The target is a DUF192 domain-containing protein from Synechococcales: MTQARLLAPLGVALGALTLGAPRALGGESRAQAPPQVLPLEAEWCLEGTSGGCIQLEVPRSQRQYSLGLMQRPPLGPLRGMWFRFDPPEPARFWMHQTISPLDMIFLREGRVIAIEAAAQPCPRLPCRSYGPQEPADGVVELDAGEAARLGVVVGTPAPIRWLNRPGAP

The starting design is a 64-residue minibinder: MIKSKAIKQYPGELALEVYDPDAPDDWVMNVLQEGERFFLYYVEDGEEKRVELTFEELEEIKSL

Co-folded model of the target and the binder:
């Protein structure tokens, strides 16, 4: 009995958790909030392009990281969001409360180390996460299909630079 | 068998993926901190649901 419940993922956690009390809540998700839009503060210019630089929004605060691209309509070409991690760590990203597919590009030491192409929206929890086992020091999110259109692959150089704008580090 | 892993997009509050590494595409749950309260989000009979966790339940999940 107990071992079978431990092997059943939902049954293990919910079985142990539901023994003592009625704790059910409705299936309703959180109320929709306005999407975060941040200034373009950095850019990633791709090699061999005659002017293709991705303009990047850059979250800084814990709240800005948590909100990310939640509820954002498609960004359009050459637009993305750049999350930074210092020290590097196995970055686990999700599509919680996103409404359009995204490409997730994982970076380390100025190079692409992994790409999750066309990660699908997850409007309500539970949501899976994405990311390589290797530590990343950055993640760039673009509209789905943009990584392929721009020729971004594992190993692509990613020399992201700060723009001369207020609030840049 | 089941495991938990922190979601790094949430650096200020606890967010976990709870999963079975032997069936990662078929099954997931999340723990999300909402202020001082913690909730387990899951699917039951095709419907998204949540339950508030006690301290003991949270610690059990974190130890996975």
């Amino acid at each position: 009995m107990t071992q079978a419940r431990l092997l059943a993922p939902l049954g293990v956690a919910l079985g142990a958790l539901t023994l003592g009390a009625p704790r059910a809540l409705g299936g309703e998700s959180r109320a929709q909030a306005p999407p975060q839009v941040l200034p373009l503060e950095a850019e990633w210019c791709l090699e061999g392009t005659s002017g293709g630089c991705i303009q990047l929004e850059v979250p800084r605060s814990q709240r800005q990281y948590s909100l990310g691209l939640m509820q954002r309509p498609p960004l359009g070409p050459l637009r993305g969001m750049w999350f930074r991690f210092d020290p590097p760590e196995p970055a686990r990203f999700w599509m919680h409360q996103t409404i359009s597919p995204l490409d997730m590009i994982f970076l380390r030491e100025g190079r692409v180390i992994a790409i999750e192409a066309a990660a699908q929206p997850c409007p309500r929890l539970p949501c899976r996460s994405y990311g390589p086992q290797e530590p990343a020091d950055g993640v760039v999110e673009l509209d789905a299909g943009e990584a392929a259109r721009l020729g971004v692959v594992v190993g692509t150089p990613a020399p992201i630079r700060w723009l001369n704008r207020p609030g840049a580090p | 068998m089941i495991k938990s892993k922190a979601i790094k997009q949430y650096p200020g509050e606890l967010a976990l993926e709870v999963y079975d590494p032997d069936a990662p595409d078929d099954w997931v749950m999340n723990v999300l901190q909402e202020g001082e309260r913690f909730f387990l989000y899951y699917v039951e009979d095709g419907e998204e649901k949540r339950v508030e966790l006690t301290f003991e339940e949270l610690e059990e999940i974190k130890s996975l």

The site centres on two stretches of target loop. Glu89 to Trp94 meets the binder loop running from Ile7 to Pro11, while Leu125 to Ser129 lies against the binder's sheet. Between them they offer nonpolar surface (Phe93, Trp94, Leu125, Pro126), exposed backbone and positive charge (Arg92, Arg128). Every structure and binding effect described here is computed rather than measured.

The first mutant, E48S, is flagged for a possible gain in predicted affinity. On strand 5, binder Glu48 only grazes target Arg124 and Leu125, whereas serine rests against Arg124 and hydrogen bonds to the Leu125 backbone. A neutral side chain may fit this edge better, although contacts also change elsewhere, with binder Leu32 reaching target Trp94. This mutant becomes the baseline.

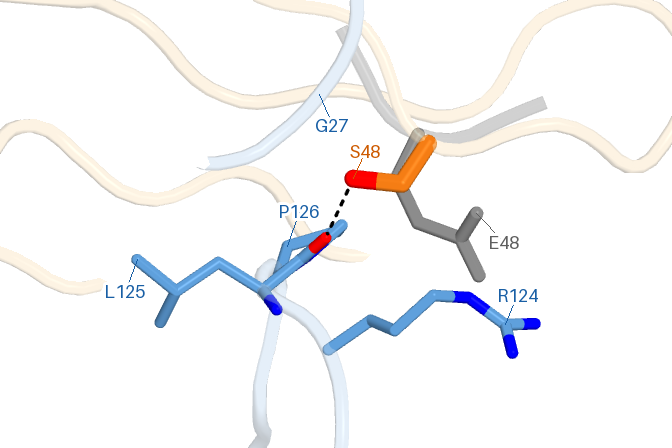
E48S beside target Arg124, Leu125 and Pro126, with the old side chain gray, the new one orange and target residues blue. The close-ups each come from a single predicted structure, whose polar contacts are dashed; the discussion ignores those that don't recur across predictions.

K8N/E13G, compared with the baseline, produces tighter predicted binding. Binder Lys8 forms a salt bridge with target Glu89. In a shifted pose, asparagine hydrogen bonds to Glu89 instead, keeps the backbone pairing with Arg92, adds a side-chain bond to that backbone and nestles against Ala91 to Phe93. The closer fit may help, but the accompanying loop swap could contribute too, even though position 13 has no lasting target contact. Both swaps are carried forward.

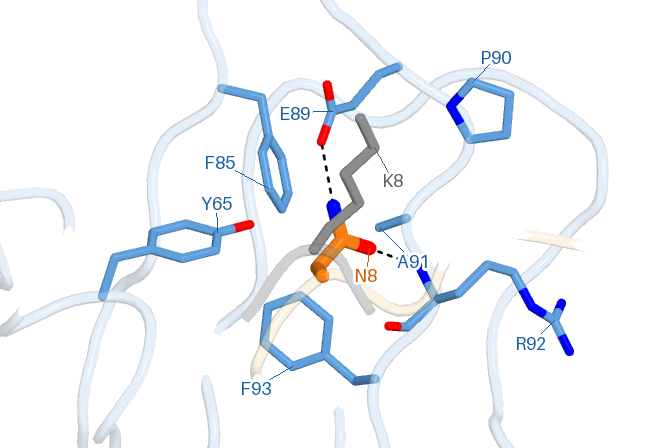
K8N with target Tyr65, Phe85 and Glu89 to Phe93.

The predicted consequence of Y41V/Y42G is weakened binding. On strand 4, valine keeps the contact of binder Tyr41 with target Leu125, and position 42 is marginal to the interface before and after. The binder repositions, and its Val28 leaves target Cys127. Glycine is a poor strand former, so a less stable sheet is a plausible cause. The baseline keeps both tyrosines.

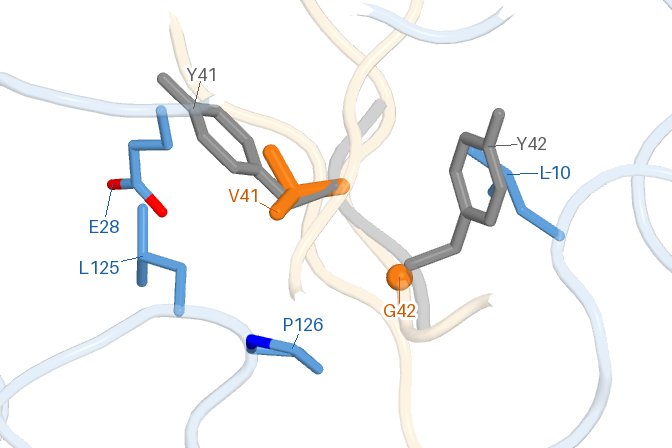
Y41V/Y42G near target Leu10, Glu28, Leu125 and Pro126, with the old binder laid onto the new pose.

Per the model, binding after V28Y/R50D moves downward from the baseline. Tyrosine at binder loop position 28 covers the same target residues as valine, Pro126 to Arg128. On strand 5, Arg50 has no steady partner, and aspartate merely brushes target Arg23. The pose changes, but these contacts do not explain the loss. Neither swap is kept.

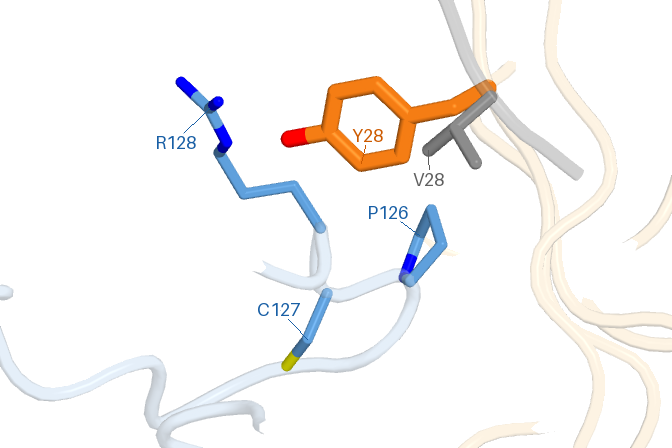
V28Y with target Pro126, Cys127 and Arg128.

Q9S/L40E is flagged for a possible loss of predicted affinity. Binder Gln9 lies against target Phe93 while its backbone bonds to Trp94, and the shorter serine retains only the backbone bond. On strand 4, glutamate replaces an unengaged Leu40 and forms a salt bridge with target Arg5 as the binder moves. Uncovering Phe93 may cost more than that bridge returns, though the effects are not separated. The baseline stands.

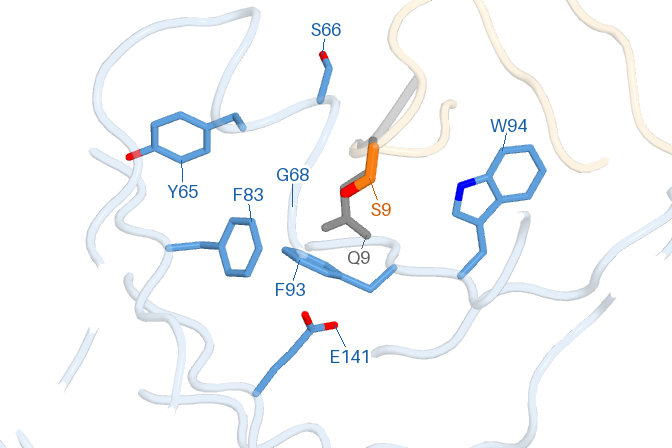
Q9S among target Tyr65, Ser66, Phe83, Phe93 and Trp94.

Set against the baseline, W27S/S48M produces about equivalent modelled binding. Binder loop position 27 has little to do with the target as either residue. Methionine at 48 gives up serine's bond to the target Leu125 backbone and leans on Arg124, while the shifted binder picks up target Gln3 and Leu7. That bond therefore seems dispensable, or at least replaceable by other contacts. The swaps are not adopted.

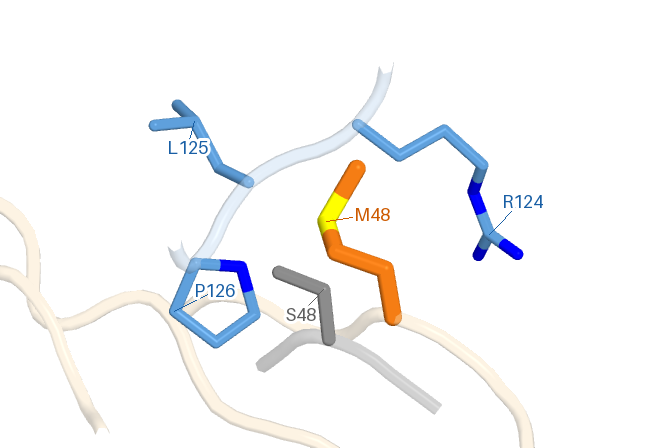
S48M beside target Arg124, Leu125 and Pro126.

The computed consequence of E17R is greatly weakened binding. From strand 2, binder Glu17 sits against target Arg128 and Ser129 and hydrogen bonds to both the backbone and side chain of Ser129. Arginine makes only glancing contact with Ser129, and the pose moves. This lone swap removes a hydrogen-bond acceptor and brings positive charge toward an already positive patch, which probably explains the drop. Glu17 stays.

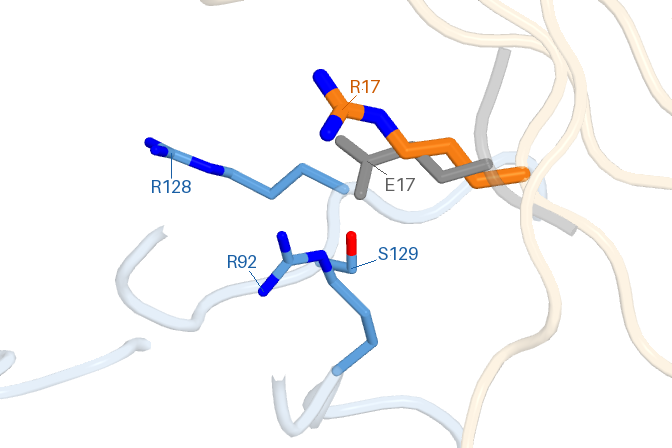
E17R with target Arg92, Arg128 and Ser129.

In the model, V43T moves binding neither up nor down to any clear degree. Binder Val43, on strand 4, rests on target Pro126, and the similarly shaped but more polar threonine touches it more lightly. This contact appears to tolerate some loosening. The baseline retains valine.

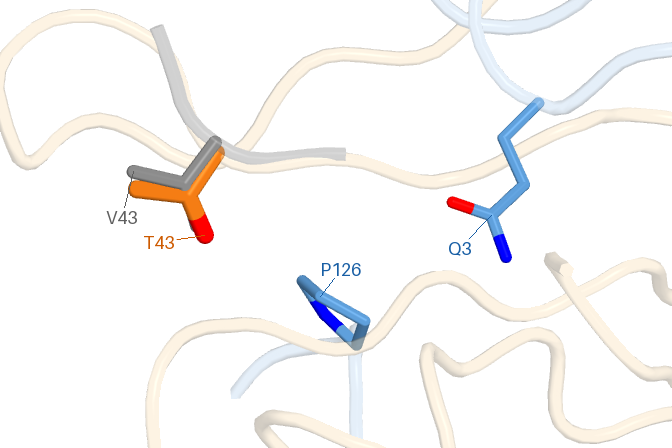
V43T with target Gln3 and Pro126.

K5M/L32E is flagged for a possible large loss of predicted affinity. In the baseline, Lys5 on strand 1 lies along target Arg92, and Leu32 on strand 3 spans target Trp94 and Leu125. The mutant cannot be placed reliably on the target, so its contacts are unknown. A carboxylate between those nonpolar side chains would likely be costly, but the methionine may share the blame. Both swaps are dropped.

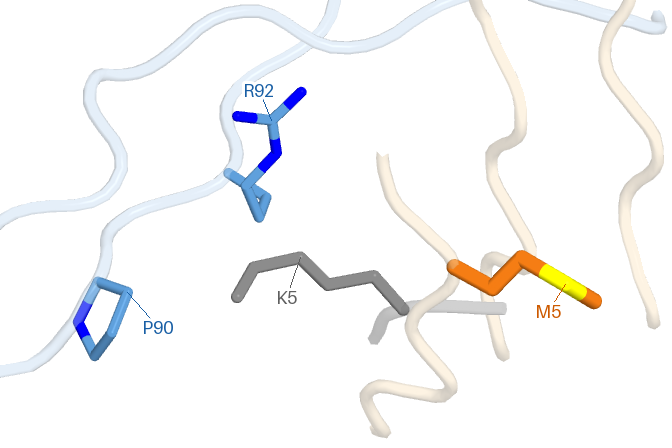
K5M near target Pro90 and Arg92, with the mutant laid onto the earlier design's pose.

V51M produces predicted binding roughly equivalent to the baseline's. Binder Val51, on strand 5, skims target Leu17, while the longer methionine settles against Leu19. The new contact lies outside the central loops and apparently adds little. It is not carried forward.

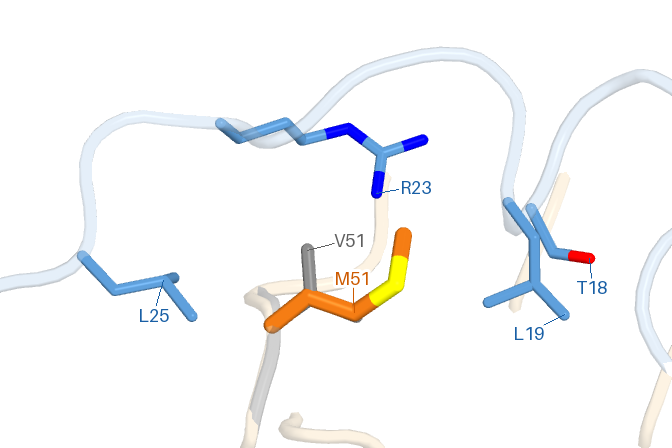
V51M near target Thr18, Leu19, Arg23 and Leu25, with the old binder laid onto the new pose.

The expected consequence of K5R/D25P is greatly strengthened binding. Arginine at binder position 5 lies against target Arg92 as lysine does, now with the like charges close. In a binder loop, proline replaces the salt bridge from Asp25 to target Arg128 with packing on the same residue. The pose adjusts, and binder Asn8 gains a hydrogen bond to target Tyr65. Arginines can stack despite their charge, and proline may stiffen the loop, but both ideas are inferences and neither swap can be credited alone. The pair joins the baseline.

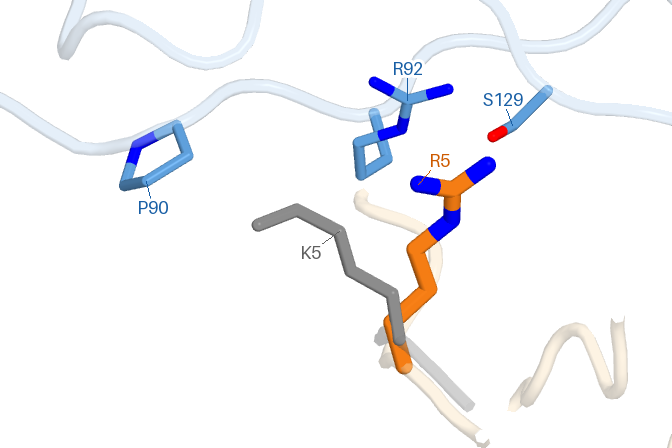
K5R with target Pro90, Arg92 and Ser129.

Per the model, binding after E17N/M29Q falls far below this baseline. Asparagine at binder position 17 keeps the hydrogen bonds to target Ser129 but loses Arg128. On strand 3, glutamine gives up the contact of Met29 with target Leu7. In the altered pose, binder Pro25 also leaves target Arg128, and binder Asn8 leaves target Tyr65. Together with E17R, this suggests that glutamate's charge or reach matters beyond its hydrogen bonds, although M29Q may contribute. Neither swap is retained.

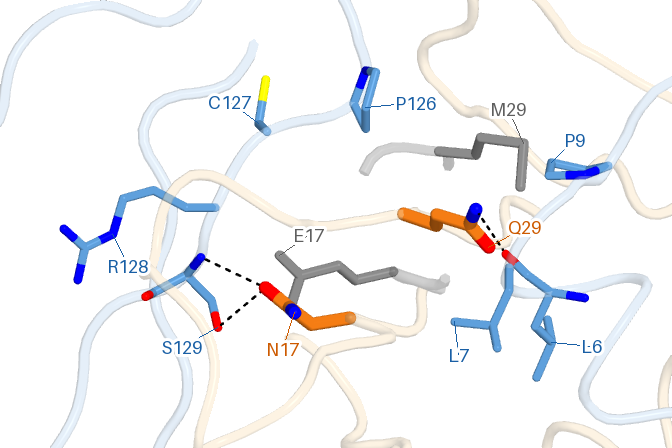
E17N/M29Q with target Leu6, Leu7 and Pro126 to Ser129.

The flag on L32F/Y42H is a possible steep loss of computed affinity. Phenylalanine at binder position 32 keeps leucine's target partners, Trp94 and Leu125, and adds His96, while position 42 remains peripheral. However, the binder shifts, its Tyr10 comes off target Trp94, and its Asn8 loses the bond to target Tyr65. The larger ring may displace the binding loop, or Tyr42 may matter to the fold. The baseline is unchanged.

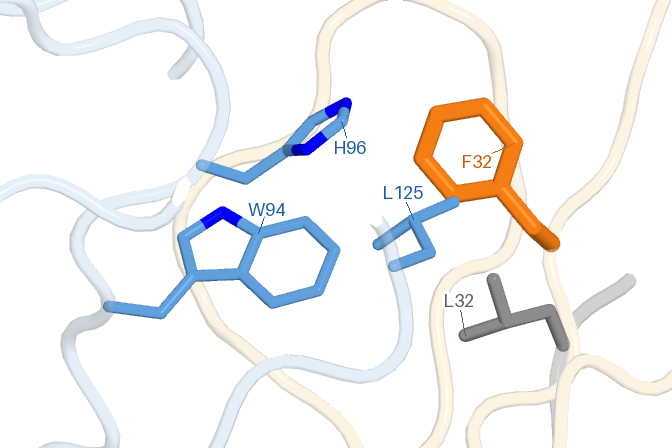
L32F with target Trp94, His96 and Leu125.

A6Q/Y10T produces looser predicted binding than the baseline. Position 6, on binder strand 1, hardly reaches target Arg92 in either form. Binder Tyr10 lies against target Trp94, which threonine only grazes, and the surrounding loop loses its bond to target Tyr65 and its contact with Leu67. Lost aromatic packing is the likelier explanation, though it is not tested alone. The mutant is set aside.

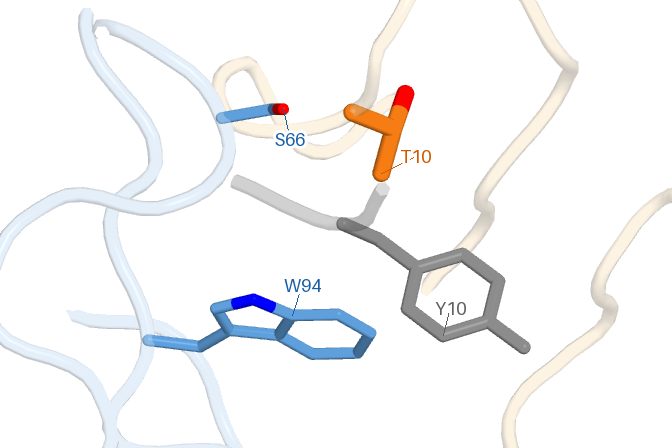
Y10T with target Ser66 and Trp94.

The modelled consequence of N8M/V51R is essentially preserved binding. Methionine forfeits the side-chain hydrogen bonds of binder Asn8, but keeps the backbone pairing with target Arg92 and fits against Phe85, Glu89, Ala91 and Phe93. In the shifted pose, arginine at the previously unengaged position 51 bonds to the backbone of target Ala13. Packing may be able to stand in for polar contacts at position 8. Neither swap enters the baseline.

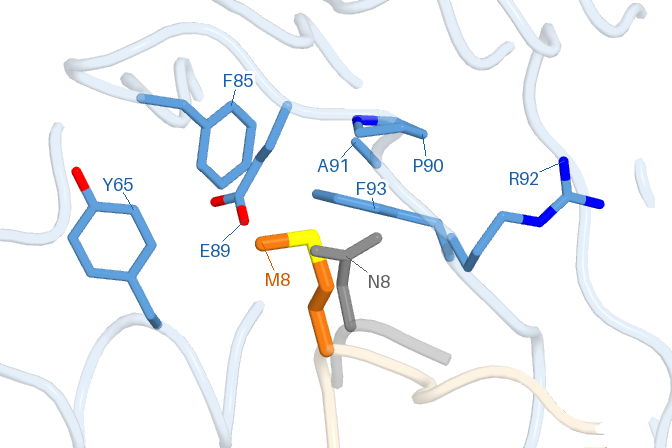
N8M with target Tyr65, Phe85 and Glu89 to Phe93.

According to the model, binding after S48N stays about level with the baseline. Asparagine keeps serine's bond to the target Leu125 backbone, adds one to Arg124, and touches both Arg124 and Leu25, with no evident benefit. Serine, asparagine and methionine (the last alongside W27S) fare alike, suggesting that being rid of glutamate matters more here than any particular bond. Ser48 stays.

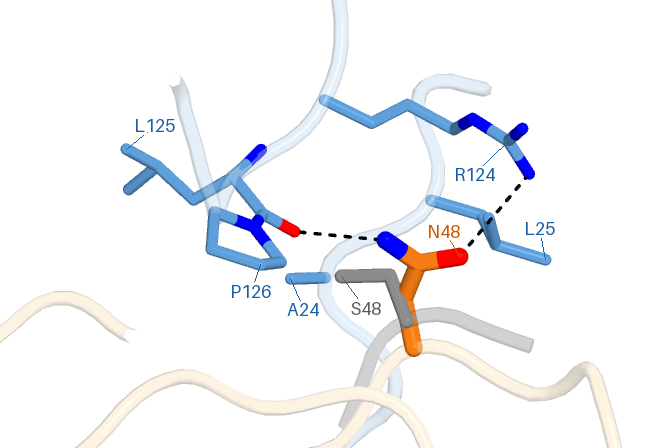
S48N with target Leu25, Arg124, Leu125 and Pro126.

The best design overall is K5R/K8N/E13G/D25P/E48S, which has a confidently modelled interface and is predicted to bind far better than the start: MIKSRAINQYPGGLALEVYDPDAPPDWVMNVLQEGERFFLYYVEDGESKRVELTFEELEEIKSL

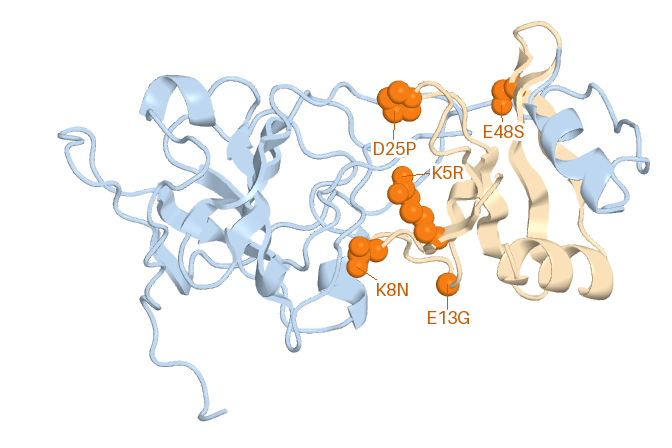
The whole final complex, with the target pale blue, the binder pale orange and side chains that differ from the start as orange spheres.

The predictions favor a binder that holds both central target loops. Along target Glu89 to Trp94, that means backbone hydrogen bonds from binder positions 8 and 9, an asparagine or possibly methionine at 8, a side chain long enough to reach target Phe93 at 9, and an aromatic ring against target Trp94 at 10. Along target Leu125 to Ser129, the clearest preference is glutamate at binder position 17, with a neutral residue at 48. Leucine at 32 bridges the two loops. Binder Arg5 and Pro25 are favored as a pair, as are Asn8 and Gly13, while positions 43 and 51 allow some variation.

The predictions argue most directly against positive charge at binder position 17. On the evidence of paired swaps, they also disfavor a shorter neutral residue there, charge or extra bulk at 32, small side chains at 9 and 10, a polar replacement for Met29, and stripping the tyrosines from strand 4. Added contacts at the rim of the site bring little predicted benefit, so the central ones should take priority.